Designing a minibinder against adenine methyltransferase

Target, adenine methyltransferase: MSWSEDKLFSSKKQDWGTPWSFFNKINDEFNFVLDAAASAENHKCVLYLTRNALSLPWHKISRGEAVWLNPPYGREVGKWIEKSYWESTKGCTVVCLTFARTDTKWWHDWAMRAAEIRLVRGRIKFQKAPNSAPAPSCLLIFDEKRRTPRFSAMER

Starting minibinder: MSDDDDRPRAPSPARDRKGRPGYASVLLADPAKPDEAIAILRLYADGTVEVQPFTGDGPLPDPRRVPASELTEVEARAIAALLEYLASRR

All structures and effects on binding here are computed predictions, not measurements.

Problem: The starting design, the first template, has no reliable placement on the target. What does Y23F+F54L+R89F, in its first strand, third strand and helix, do?

Solution: The variant is predicted to bind more weakly and is dropped. It also lacks a reliable placement, so no contacts explain the result.

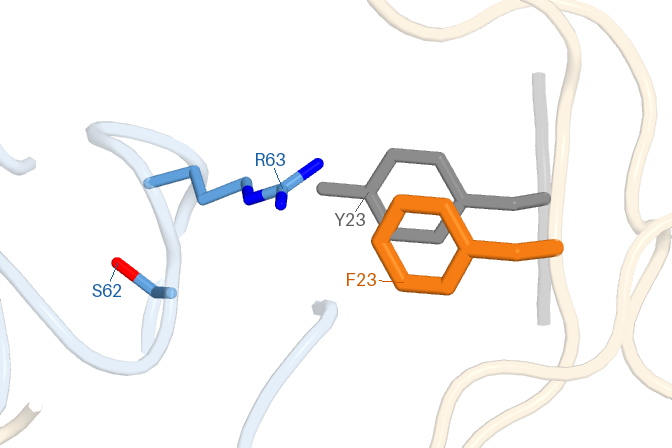
Binder change Y23F, with the old side chain gray, the new one orange, and target S62 and R63 blue. Throughout, dashed lines are the polar contacts of just the one model drawn; the discussion ignores those that don't recur across predictions.

Problem: Binder loop residues P11 and P21 and strand residue Q52 have no assignable partners. How does P11A+P21R+Q52M fare?

Solution: It is predicted to destabilize the complex, so the template stays. Replacing prolines can loosen loops, but with the docking still uncertain, that is conjecture.

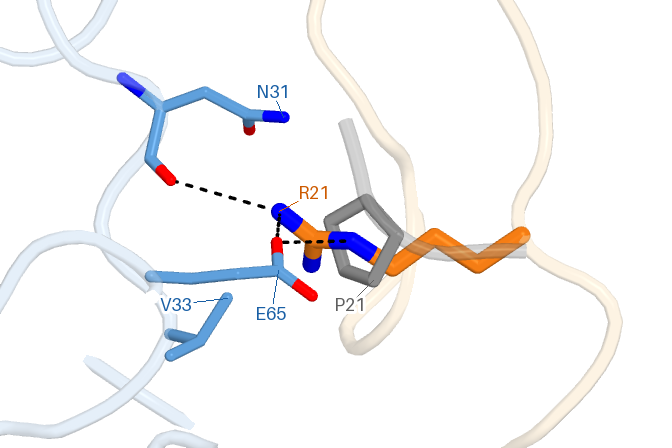
Binder change P21R with target N31, V33 and E65.

Problem: R20S+F54L removes a loop charge and a strand's aromatic ring, neither with known contacts. What follows?

Solution: Predicted binding weakens, and the variant is set aside. No trustworthy arrangement emerges to show why.

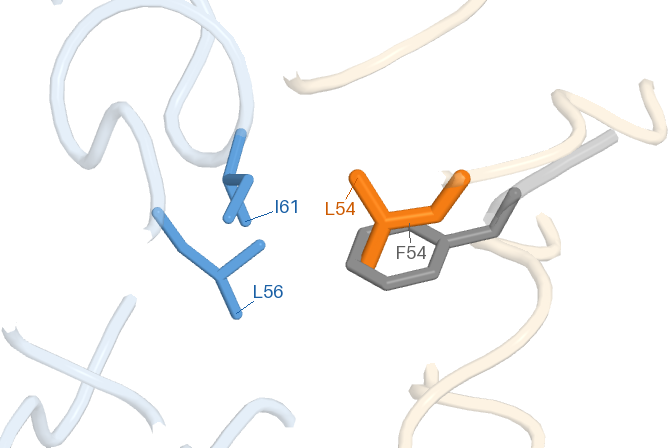
Binder change F54L with target L56 and I61.

Problem: D16Y+E50Q+G56I removes two acidic groups and enlarges a loop glycine, all without established partners. What is the effect?

Solution: The variant is predicted to bind more weakly, leaving the template unchanged. Its position on the target is unresolved, as is the cause.

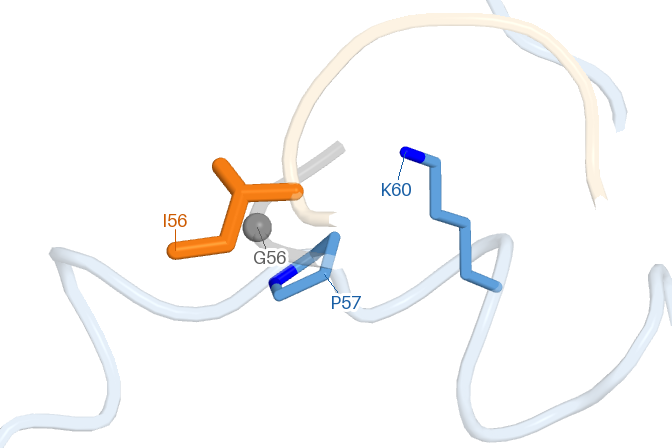
Binder change G56I with target P57 and K60, the old binder overlaid on the new pose.

Problem: P11K+T55D puts charges at two loop positions with no defined contacts. How does the complex respond?

Solution: The pair is predicted to stabilize the complex, and the variant becomes the template. The binder now docks convincingly. Its K11 forms a salt bridge with target D28 and hydrogen bonds to target N31 and the backbone of N27 and D28, while binder D55 has no lasting partner. Lysine's long, positive side chain plausibly suits this acidic, polar patch, though neither change is tested alone.

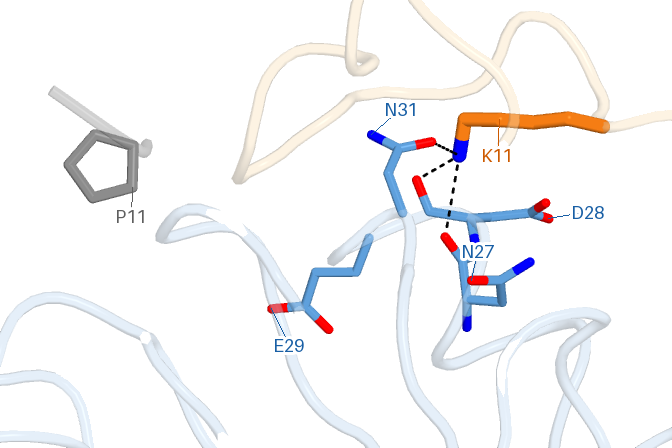
Binder change P11K with target N27, D28, E29 and N31, the old binder overlaid on the new pose.

Problem: In the binder's strands, V26 rests against target V46, A29 has no regular partner, and Q52 hydrogen bonds to target R63. What does V26L+A29R+Q52E do?

Solution: This variant is predicted to bind more tightly and takes over as the template. Binder L26 only grazes target V46 and L47, R29 lies against target Y48 and hydrogen bonds to its backbone, and E52 forms a salt bridge with target R63. The binder shifts, its D6 gaining a hydrogen bond to the target W20 backbone as its S12 and R17 lose contacts with target D28 and E29. Charge pairing and arginine's reach may both contribute.

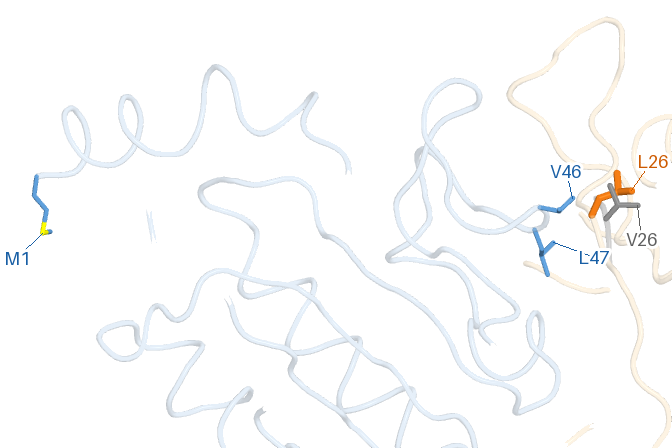
Binder change V26L with target M1, V46 and L47.

Problem: Binder K11 engages target D28 and N31, L27 leans on target L47, and helix residue A81 makes no persistent contact. How does K11G+L27F+A81K compare?

Solution: Predicted binding is about the same, so the template stays. Binder G11 loses the lysine's contacts, F27 covers target L47 and L49, and a shift brings binder P21 against target E65. Gains and losses may cancel.

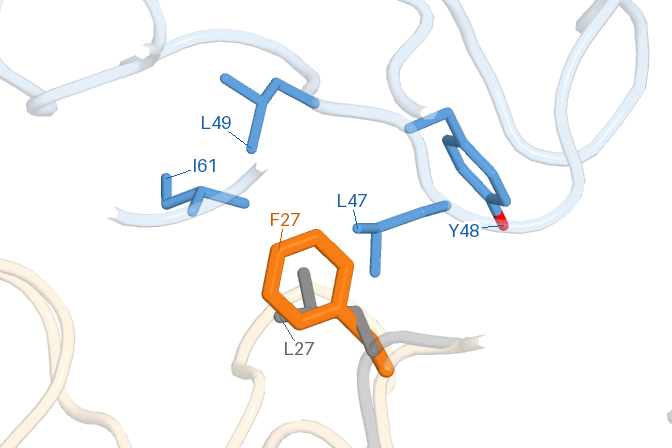
Binder change L27F with target L47, Y48, L49 and I61.

Problem: Binder R29 meets target Y48 and hydrogen bonds to its backbone, while loop residue D57 skims target L56 and P57. What comes of R29Y+D57Y?

Solution: It is predicted to destabilize the complex greatly and is discarded. Both tyrosines merely brush those same neighbors, and binder P59 leaves target P57. Losing the arginine's hydrogen bond may contribute, despite a new one from binder D6 to target Q127.

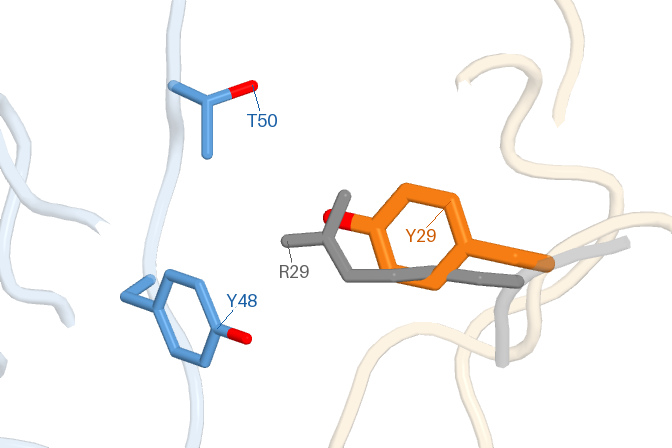
Binder change R29Y with target Y48 and T50.

Problem: In the binder's N-terminal loop, D6 touches target P19 and hydrogen bonds to the backbone of target W20 and S21, while P8 sits against target W20. What does D6N+P8I do?

Solution: Predicted stability is essentially unchanged, and the template is retained. Neither new residue holds a contact, and binder R7 and R9 lose their links to target N24 and D28. The binder repositions, bringing its G19 and R20 to target N31 and its P21 to target E65, which may compensate.

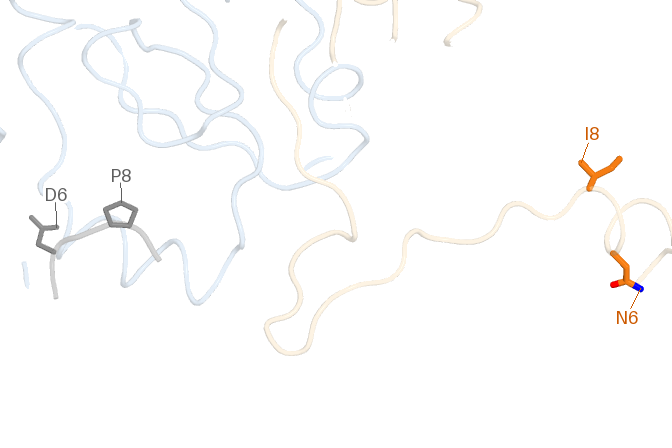
Binder changes D6N+P8I, the old binder overlaid on the new pose, with no target residue near enough to draw.

Problem: Binder R9 lies along target N24 and pairs with target D28, while binder R29 contacts target Y48. How does R9V+R29V fare?

Solution: The variant is predicted to bind far more weakly and is dropped. It can no longer be placed reliably. Valine lacks arginine's reach, charge and side-chain hydrogen bonding, which could matter at either site.

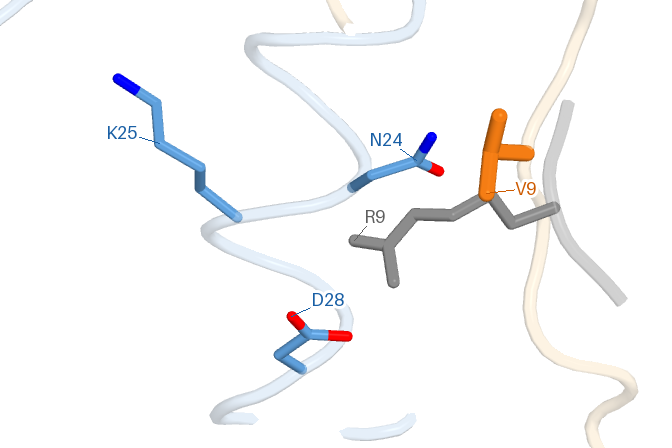
Binder change R9V with target N24, K25 and D28.

Problem: Binder P8 rests on target W20, and I40, in the binder's second strand, on target I61. What is the effect of P8A+I40E?

Solution: The changes are predicted to destabilize the complex severely and are not kept. No dependable docking remains. A charge beside nonpolar target I61 is probably costly, though losing the proline may also matter.

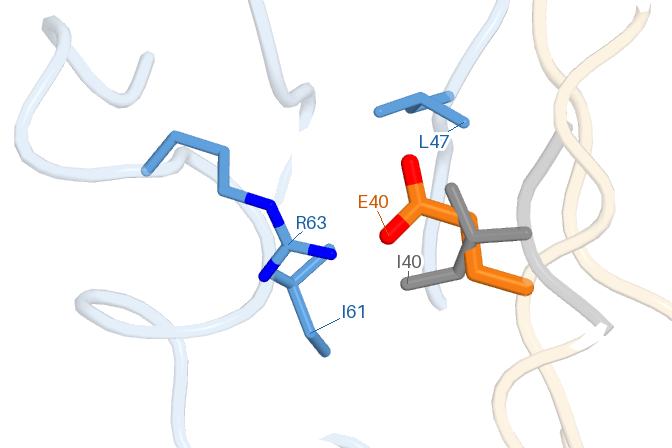
Binder change I40E with target L47, I61 and R63.

Problem: Binder S25, in the first strand, touches target L47, while loop residues S12 and K33 lack consistent partners. What follows from S12L+S25A+K33N?

Solution: Tighter binding is predicted, making this the template. Binder A25 still meets target L47, while binder L12 and N33 remain unengaged. Binder D16 and R17 gain contacts with target E65, and R17 with target F30, although binder D6 loses its bond to target W20. Alanine may suit the nonpolar leucine better than serine does, but its contribution is not isolated.

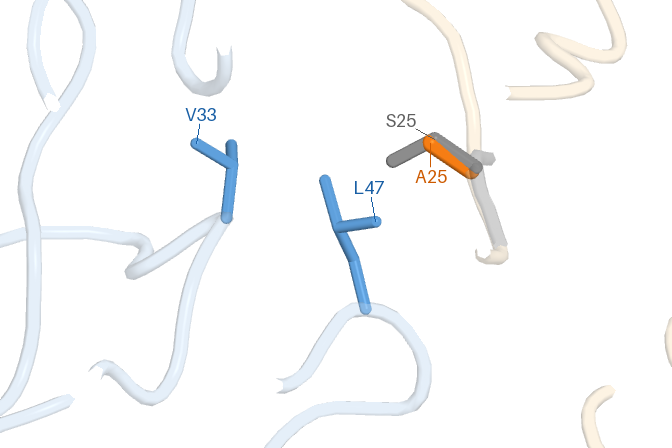
Binder change S25A with target V33 and L47.

Problem: Binder P8 contacts target W20, and F54, in the third strand, nestles against target L56 and I61. How does P8I+F54I compare?

Solution: It is predicted to bind much more weakly, so the template stands. Binder I8 is disengaged, while I54 touches target L56, P57 and I61. The binder moves, its R17 losing contacts with target F30 and E65, and its Y23 a hydrogen bond to target S62. Since P8I is tolerated alongside D6N on an earlier template, the lost aromatic ring or the combination may be responsible.

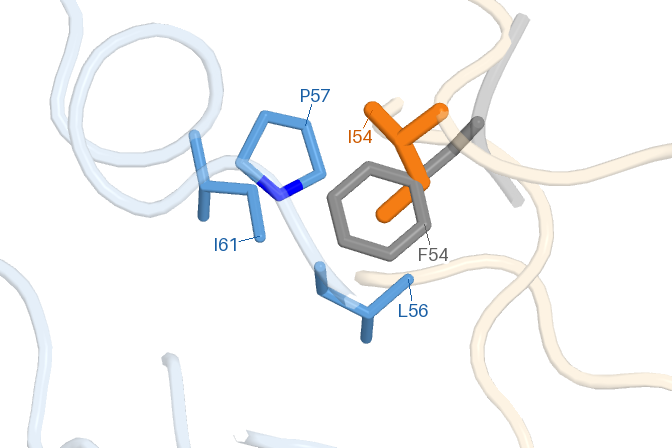
Binder change F54I with target L56, P57 and I61, the old binder overlaid on the new pose.

Problem: Binder Y23 hydrogen bonds to the target S62 backbone, R29 now only grazes target Y48 and T50, and helix residue L82 meets target V46. What does Y23F+R29H+L82N do?

Solution: It is predicted to destabilize the complex and is set aside. Binder F23 fits against target V33, R63 and E65 but lacks the bonding hydroxyl, H29 skims target Y48, and N82 loses touch with the target. A salt bridge between binder R20 and target E65 also disappears. These losses plausibly outweigh new contacts elsewhere.

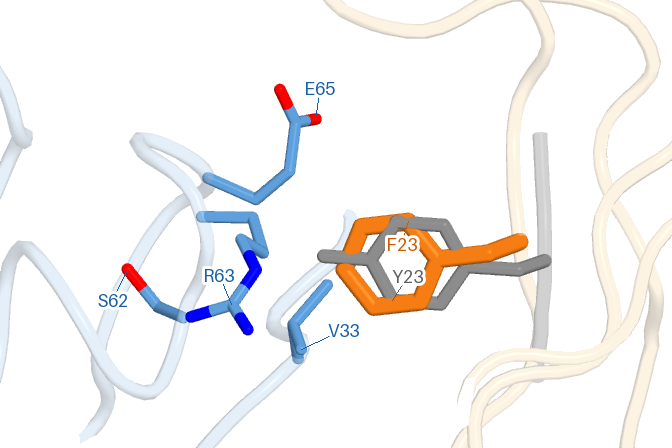
Binder change Y23F with target V33, S62, R63 and E65.

Problem: Binder L27 sits against target L47, and helix residue S88 has no lasting contact. What comes of L27F+S88A?

Solution: The variant is predicted to bind more tightly and becomes the template. Binder F27 spans target L47 and L49, while A88 remains unengaged. Binder D6 regains hydrogen bonds to the target W20 and S21 backbone, though binder R17 and F54 lose some contacts. Broader nonpolar coverage is the likely reason, possibly offset earlier by K11G, but alanine may also steady the helix.

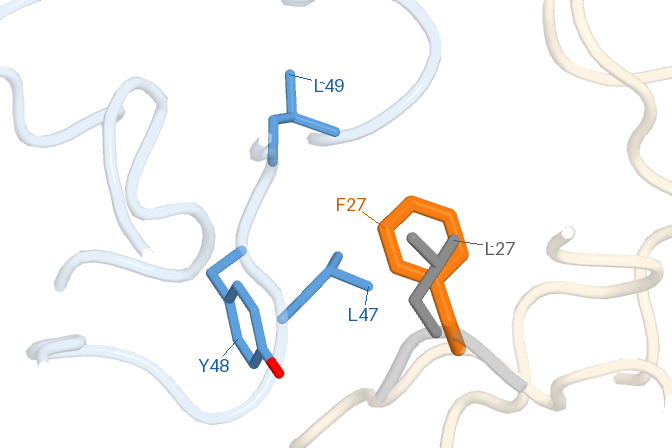
Binder change L27F with target L47, Y48 and L49.

The best design carries P11K+S12L+S25A+V26L+L27F+A29R+K33N+Q52E+T55D+S88A and is predicted to bind far more tightly than the start.

Final sequence: MSDDDDRPRAKLPARDRKGRPGYAALFLRDPANPDEAIAILRLYADGTVEVEPFDGDGPLPDPRRVPASELTEVEARAIAALLEYLAARR

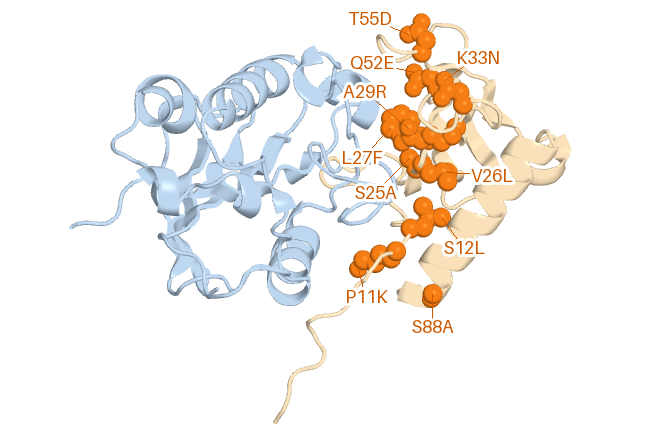
The final complex, with the target pale blue, the binder pale orange and side chains that differ from the start as orange spheres.

The predictions favor a nonpolar binder face, with A25, F27, I40 and F54 covering target L47, L49 and I61, and A25 also pairing backbone to backbone with target L47. Binder P59 extends this face toward target P57, while binder L82 and Y85 cover target V46.

Around that core, they favor acidic binder residues at 50 and 52 facing target R63, arginine at 9 facing target D28, and tyrosine at 23 reaching the target S62 backbone. Binder D6 and P8 engage target W20 but appear replaceable together. Binder K11 and R29 arrive in improved variants, although neither is a steady contact in the final model.

The predictions disfavor variants that put a charge at binder position 40, shrink F54, make position 82 polar, remove the Y23 hydroxyl, or replace R9 or R29. Each warning is tentative, because these changes always come with others.